Researcher: How does a small helical protein hold on to a surface that mixes exposed hydrophobic side chains with charges of both signs? That is the problem posed by this site on an assimilatory nitrite reductase subunit, or possibly one domain of it.

The target sequence is: MTTHTSYSFVEAGTLQDYMPRLGKIVHIGQKEIAVFRLSDDRVFALNNQSPHKKGGPLCEGMISGHYLFDPLYDWKIDLTTGLVQAPDSGQVRTYPVLVEDNKVRIGFPAET

The starting minibinder is: GLRGEELRSAEEVRRAVEEIAREFGFSPEDVEFLRLAAERLFPRRRPSLEELRRYAKVVRQMARER

Predicted complex (target, then binder):
């Protein structure tokens, strides 16, 4: 019943590579990951593609609290869930992030 | 497209940020944040004026929620 997803964590730099409240794109294999450092140093990772039907990058957005503000469409996205906030709708995939000893690592589902 | 025409130079970006910040009445902290966003979010291109105005609206909203 319950599926336990094992994650393989990939190095994505150090905390100081990420400016608080601003996004940054990270390329891991063929994936584009938008990474966001909050003012309290929590770090979140999202699929970079906007869930808007016209697409576009999420990494160019700005952060307040735990929300990503997307200036392309005036959307507000909850970083903890990937859910677009009302009145709009949609969801973007999130990835787990570990920050240990100033190192940032992003988790991807393990194949085996 | 999604982005509008990019500004022609870093100087035009700086001038646009200053004009927009004055128009919105931003505090020095918010002016600096808008300037940093304009510089850091576009590593391989420059923002358009339309993009800067959209960012300014976001900065204003964030300031109101603080």
């Amino acid at each position: 019943m319950t599926t336990h997803t094992s994650y393989s964590f990939v190095e994505a730099g150090t905390l100081q590579d990420y400016m608080p409240r601003l996004g940054k794109i990270v390329h891991i294999g063929q994936k584009e990951i938008a990474v966001f450092r909050l003012s309290d140093d929590r770090v979140f990772a999202l699929n970079n593609q906007s869930p808007h039907k016209k697409g576009g990058p999420l990494c160019e957005g700005m952060i307040s609290g735990h929300y990503l503000f997307d200036p392309l469409y005036d959307w507000k996205i909850d970083l903890t869930t990937g859910l677009v906030q009302a009145p709009d709708s949609g969801q973007v995939r999130t990835y787990p992030v570990l920050v240990e000893d100033n190192k940032v690592r992003i988790g991807f589902p393990a194949e085996t | 497209g999604l982005r509008g025409e990019e500004l022609r130079s870093a100087e035009e970006v700086r001038r646009a940020v200053e004009e927009i910040a004055r128009e919105f009445g931003f505090s020095p902290e918010d002016v600096e944040f808008l300037r940093l966003a304009a510089e850091r979010l576009f590593p391989r291109r420059r923002p358009s004026l339309e993009e800067l105005r959209r960012y300014a609206k976001v900065v204003r909203q964030m300031a109101r929620e603080r």

Modeller: The structures and binding effects here are all computed, not measured, and may be mistaken. The target's strands present Leu22, Met62 and Phe69 alongside charged Arg21, Asp74 and Lys76, while its loops supply Glu60 and Pro71. The binder faces them mainly with helices 2 and 3.

Researcher: What does Gly1Ser do, at a terminal loop position with no lasting target contact?

Modeller: Predicted binding is unchanged. Serine also stays clear of the target, and the starting design remains the incumbent.

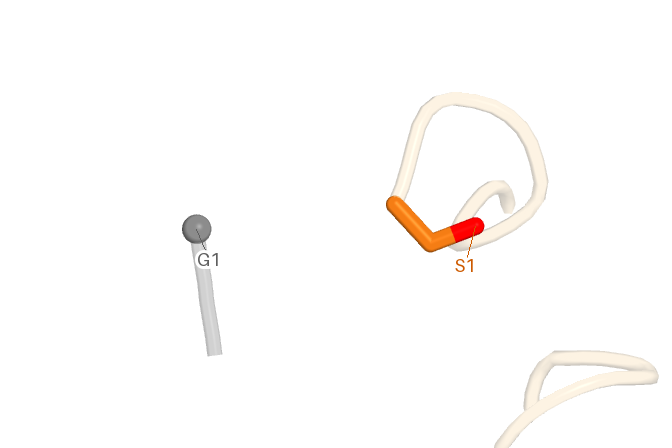
Gly1Ser, with the old binder laid onto the new pose and no target residue near enough to draw; close-ups show old side chains in gray, new ones in orange and target residues in blue. Throughout, dashed lines are the polar contacts of just the one model drawn; some don't hold up in repeat predictions, and the text doesn't count them.

Researcher: Binder Val58, in helix 3, rests against the target's Met62, Phe69 and Pro71. What about Val58Phe?

Modeller: That is a large predicted loss, and it is dropped. The variant cannot be placed reliably on the target. A rigid aromatic ring is probably too bulky for the space valine fills.

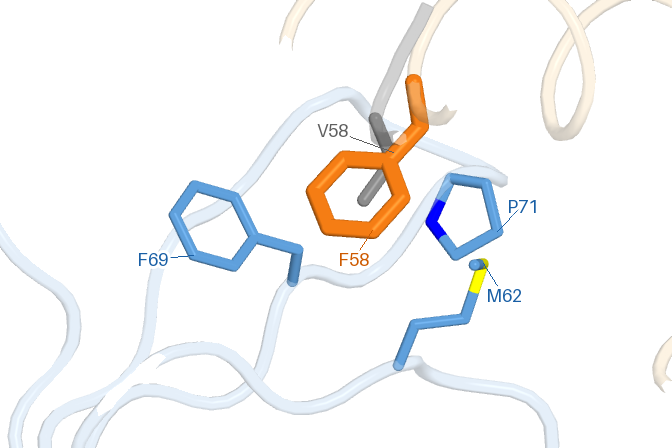
Val58Phe beside target Met62, Phe69 and Pro71.

Researcher: In helix 2, Leu41 touches target Leu22 and Glu60. How does Leu41Phe fare?

Modeller: It is expected to be a weaker binder, so leucine stays. The ring touches the same residues, and binder Arg40 gains a hydrogen bond to the target's Gly23 backbone. However, binder Arg3 and Arg45 lose their salt bridges to Glu60, even as Glu51 moves away from that like charge. The ring may disturb the arrangement around Glu60.

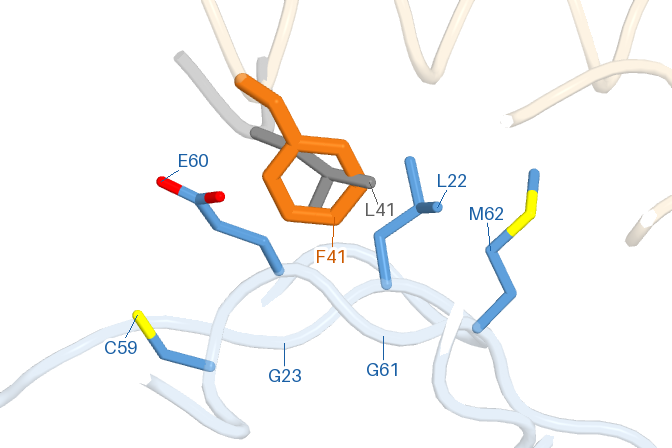
Leu41Phe with target Leu22, Glu60 and Met62 among the residues drawn.

Researcher: Glu65, in helix 3, forms a salt bridge with target Lys76. What happens with Glu65Ala?

Modeller: The mutation is predicted to be harmless, though it is not adopted. Alanine has no steady contact there, so this design seems able to spare the bridge.

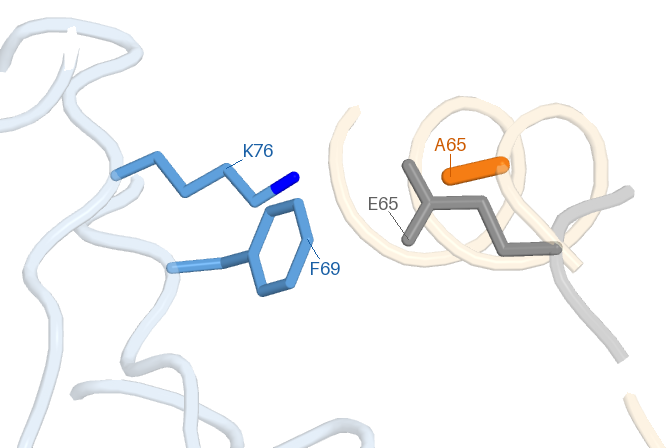
Glu65Ala near target Phe69 and Lys76.

Researcher: Take Ala37Glu, Arg40Asn, Leu41Glu and Val59Ala together. In helix 2, Ala37 grazes target Leu22 and Met62, Arg40 touches Leu22, and Leu41 touches Leu22 and Glu60. Val59, in helix 3, meets target Met62.

Modeller: Predicted binding is greatly reduced, and the set is discarded. No dependable pose emerges. Placing carboxylates beside hydrophobic residues and acidic Glu60 is a plausible cause, but no single mutation can be blamed.

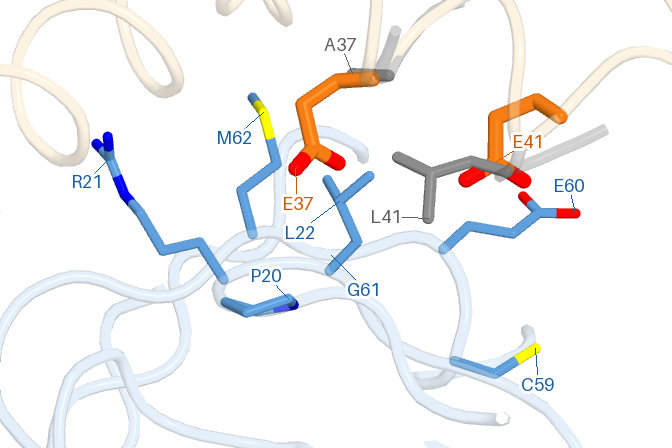
Leu41Glu and Ala37Glu laid onto the earlier design's pose, near target Leu22, Glu60 and Met62.

Researcher: And Arg8Glu, a charge reversal at a loop position without steady target contact?

Modeller: The variant is about level with the incumbent by the score and is not kept. Glu8 makes no contact either. Elsewhere, binder Arg3 loses target Glu60, Arg40 loses Leu22 and Val58 loses Pro71, apparently at little cost.

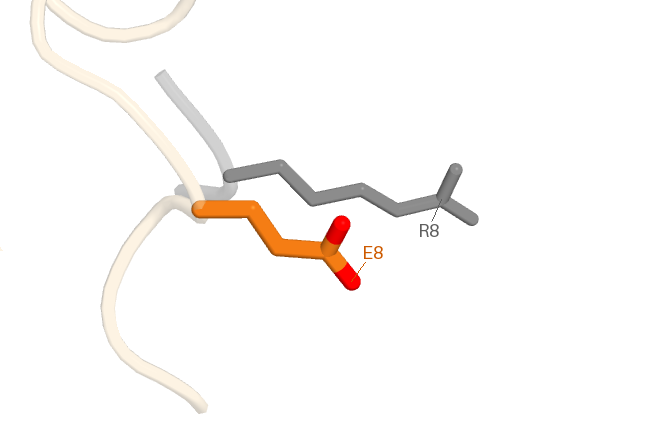
Arg8Glu, with no target residue close enough to draw.

Researcher: Tyr55, in helix 3, lies against target Met62 and Pro71 and hydrogen-bonds to the Glu60 backbone. What comes of Tyr55Gln?

Modeller: A predicted gain, and this variant becomes the incumbent. Glutamine keeps only the Met62 contact. Binder Ala37 now settles against target Met62, Arg40 hydrogen-bonds to the Cys59 backbone, and Glu51 is no longer close to Glu60, although the Arg3 bridge and Leu41's contact with Leu22 go. The slimmer side chain may let the helices seat better.

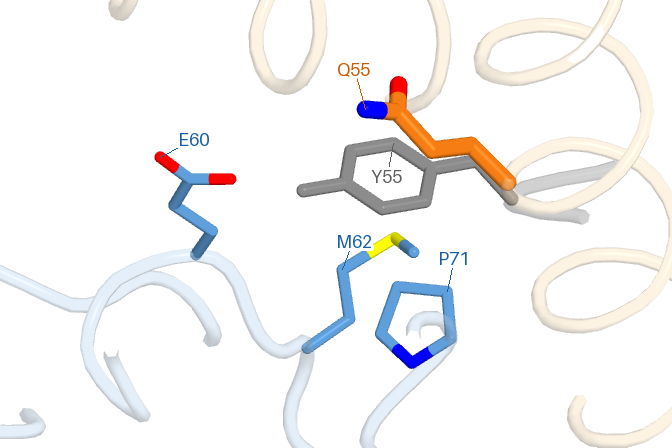
Tyr55Gln beside target Glu60, Met62 and Pro71.

Researcher: The binder's terminal Arg66 sits near target Arg21, a like charge. What does Arg66Glu do?

Modeller: Predicted binding is essentially unchanged, so arginine remains. Glu66 forms a salt bridge with target Arg21 and a hydrogen bond to Ser64, while binder Arg40 bonds to the Gly23 backbone. Such pairings at a chain end may gain little over contact with water.

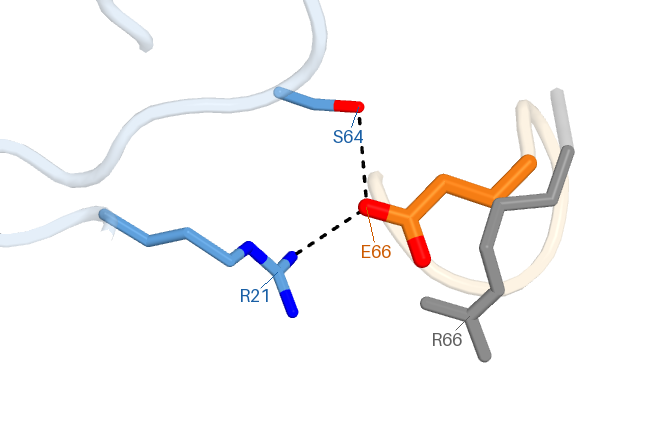
Arg66Glu with target Arg21 and Ser64.

Researcher: Ala37, in helix 2, now rests on target Met62. How about Ala37Leu?

Modeller: That is predicted to be very harmful, and alanine stays. The complex has no trustworthy pose. Helix 2 probably approaches too closely for a larger side chain, which would also fit the earlier variant containing Glu37.

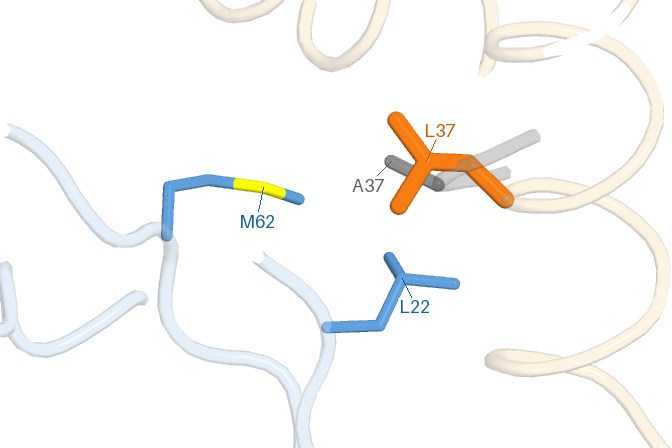
Ala37Leu near target Leu22 and Met62.

Researcher: Back to Val58, against target Met62, Phe69 and Pro71. What about Val58Met?

Modeller: It is expected to bind about as well as the incumbent, which keeps its place. Methionine retains those contacts and reaches target Asp74, while binder Arg40 adds contacts with Glu60 and the Gly61 backbone. A flexible chain can presumably bend into a space that phenylalanine cannot.

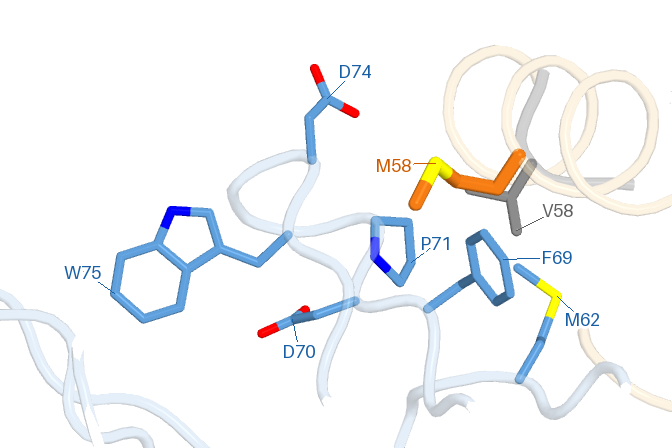
Val58Met with target Met62, Phe69, Pro71 and Asp74 among the residues drawn.

Researcher: Leu41, in helix 2, now touches only target Glu60. What is the result of Leu41Lys?

Modeller: This variant is far inferior by the score and is set aside. Its placement is too uncertain to show any pairing with Glu60. Together with the phenylalanine result, this suggests a need for leucine's shape and nonpolar character, despite the neighbouring acid.

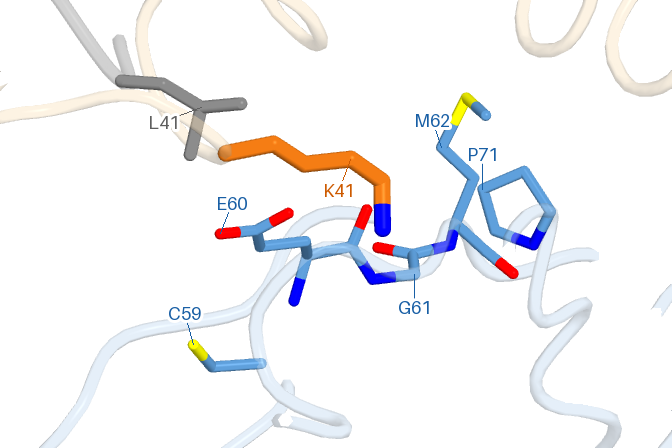
Leu41Lys laid onto the earlier design's pose, near target Cys59, Glu60 and Met62.

Researcher: Gln61, in helix 3, leans on target Phe69. What follows from Gln61Arg?

Modeller: Predicted binding is improved, giving a new incumbent. Arginine keeps the Phe69 contact and adds a salt bridge to target Asp74 and a hydrogen bond to its backbone. Binder Gln55 also reaches Pro71. Arginine likely suits this spot because its long stem can cover the ring while its charged tip meets the acid.

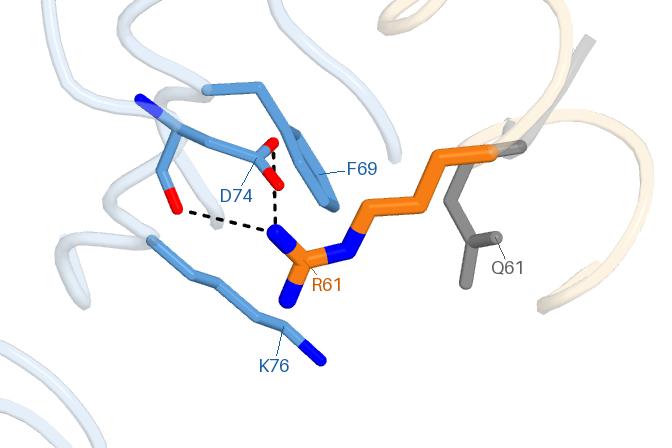
Gln61Arg with target Phe69, Asp74 and Lys76.

Researcher: Consider Glu5Arg and Phe26Leu in loops, with Glu39Leu and Arg40Gln in helix 2. Only Arg40 has steady contacts, touching target Met19, Leu22 and Glu60 and hydrogen-bonding to the backbone of Cys59, Glu60 and Gly61.

Modeller: The combination is expected to be a stronger binder, and all four mutations are carried forward. Gln40 touches target Leu22 and hydrogen-bonds to the Gly23 backbone, while the other new residues stay off the target. Binder Ala37 gains contact with Leu22, and Val59 with Met62. Closer hydrophobic packing might be responsible, but the credit cannot be divided.

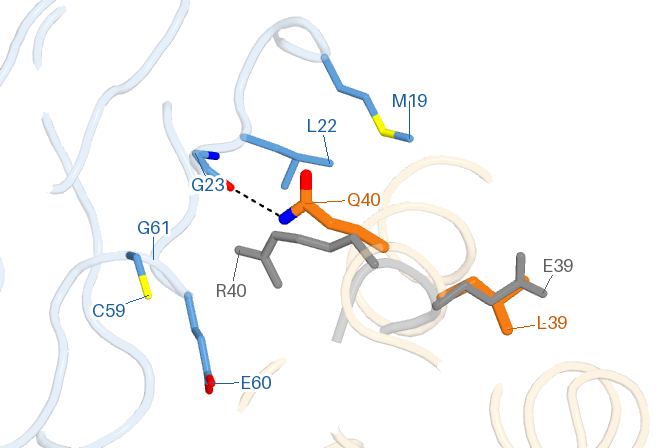
Arg40Gln and Glu39Leu, with target Met19, Leu22, Gly23 and Glu60 among the residues drawn.

Researcher: Glu65 still pairs with target Lys76 from helix 3. How does Glu65Ser compare?

Modeller: It brings a predicted loss, so glutamate is retained. Serine makes no steady contact, but neither did alanine, so the missing bridge is not a full explanation. Serine may support the helix less well, or the bridge may matter more in this later design.

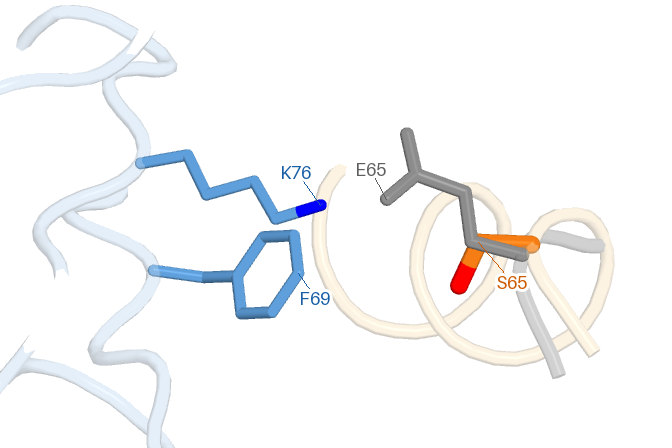
Glu65Ser near target Phe69 and Lys76.

Researcher: What about Pro43Gly, at the end of helix 2, where proline has no lasting target contact?

Modeller: The mutation is predicted to be helpful and joins the incumbent. Glycine makes no contact, and binder Val59 loses its contact with target Met62, so the contacts do not explain the gain. Added backbone freedom is one possibility.

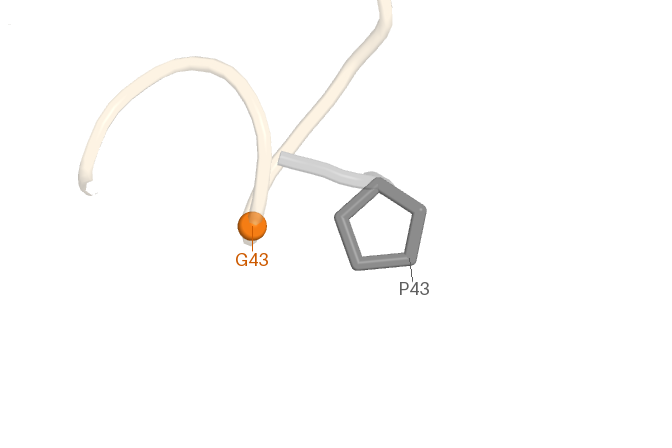
Pro43Gly, with no target residue close enough to draw.

Researcher: Phe33, in helix 2, lies against target Arg21, Leu22 and Met62. What does Phe33His do?

Modeller: There is no clear predicted gain or loss, and phenylalanine stays. Histidine gives up Leu22, still touches Arg21 and Met62, and hydrogen-bonds to Arg21's side chain and backbone. Binder Glu29 also pairs with Arg21, and Val59 regains Met62. Polar contacts may offset the lost hydrophobic one.

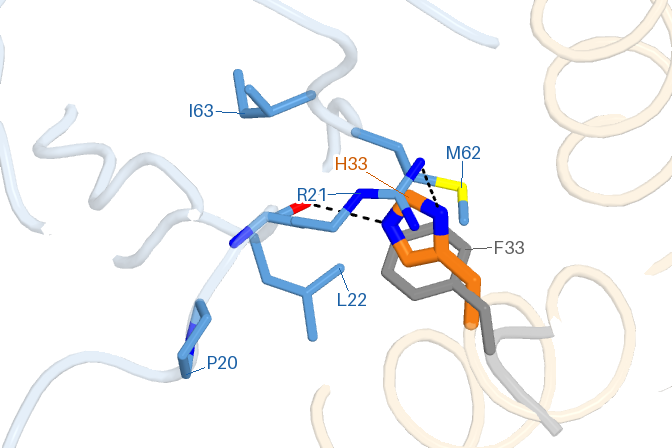
Phe33His with target Arg21, Leu22 and Met62 among the residues drawn.

Researcher: Which design comes out best overall?

Modeller: The one carrying Glu5Arg, Phe26Leu, Glu39Leu, Arg40Gln, Pro43Gly, Tyr55Gln and Gln61Arg. Its predicted binding is greatly improved over the start, and its interface is modelled with confidence.

Its sequence is: GLRGRELRSAEEVRRAVEEIAREFGLSPEDVEFLRLAALQLFGRRRPSLEELRRQAKVVRRMARER

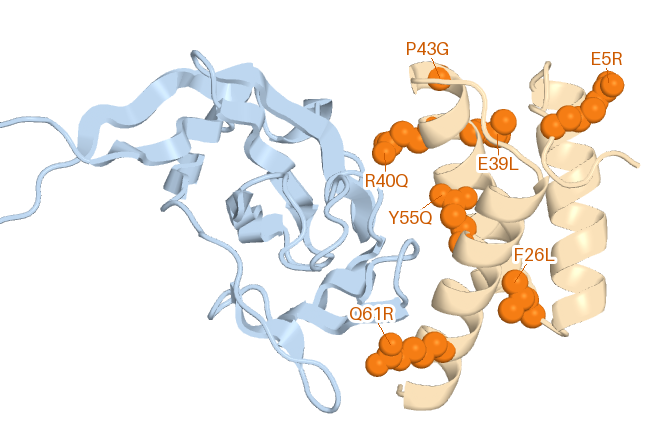
The whole final complex, with the target in pale blue, the binder in pale orange and side chains that differ from the start as orange spheres.

Researcher: So what does this target want from a binder?

Modeller: The predictions favor closely fitted coverage of the target's Leu22, Met62, Phe69 and Pro71. On helix 2, that means a ring at 33, either phenylalanine or histidine, a small alanine at 37 and leucine at 41. On helix 3, they favor glutamine over tyrosine at 55 and valine or flexible methionine at 58. The binder's own Met62 adds to this packing, though it is never varied.

Around that core, they favor arginine at 61, spanning target Phe69 and Asp74, and glutamate over serine at 65, facing Lys76. Binder Arg44 and Arg45 pair with target Glu60 in the final model, and Gln40 bonds to the Gly23 backbone, though none is tested alone. Away from the contacts, glycine is preferred to proline at 43.

The predictions argue against extra bulk at 37, phenylalanine at 41 or 58, and a charge at 41. They also caution against valuing a contact for its own sake, since a new salt bridge at 66 brings no predicted gain.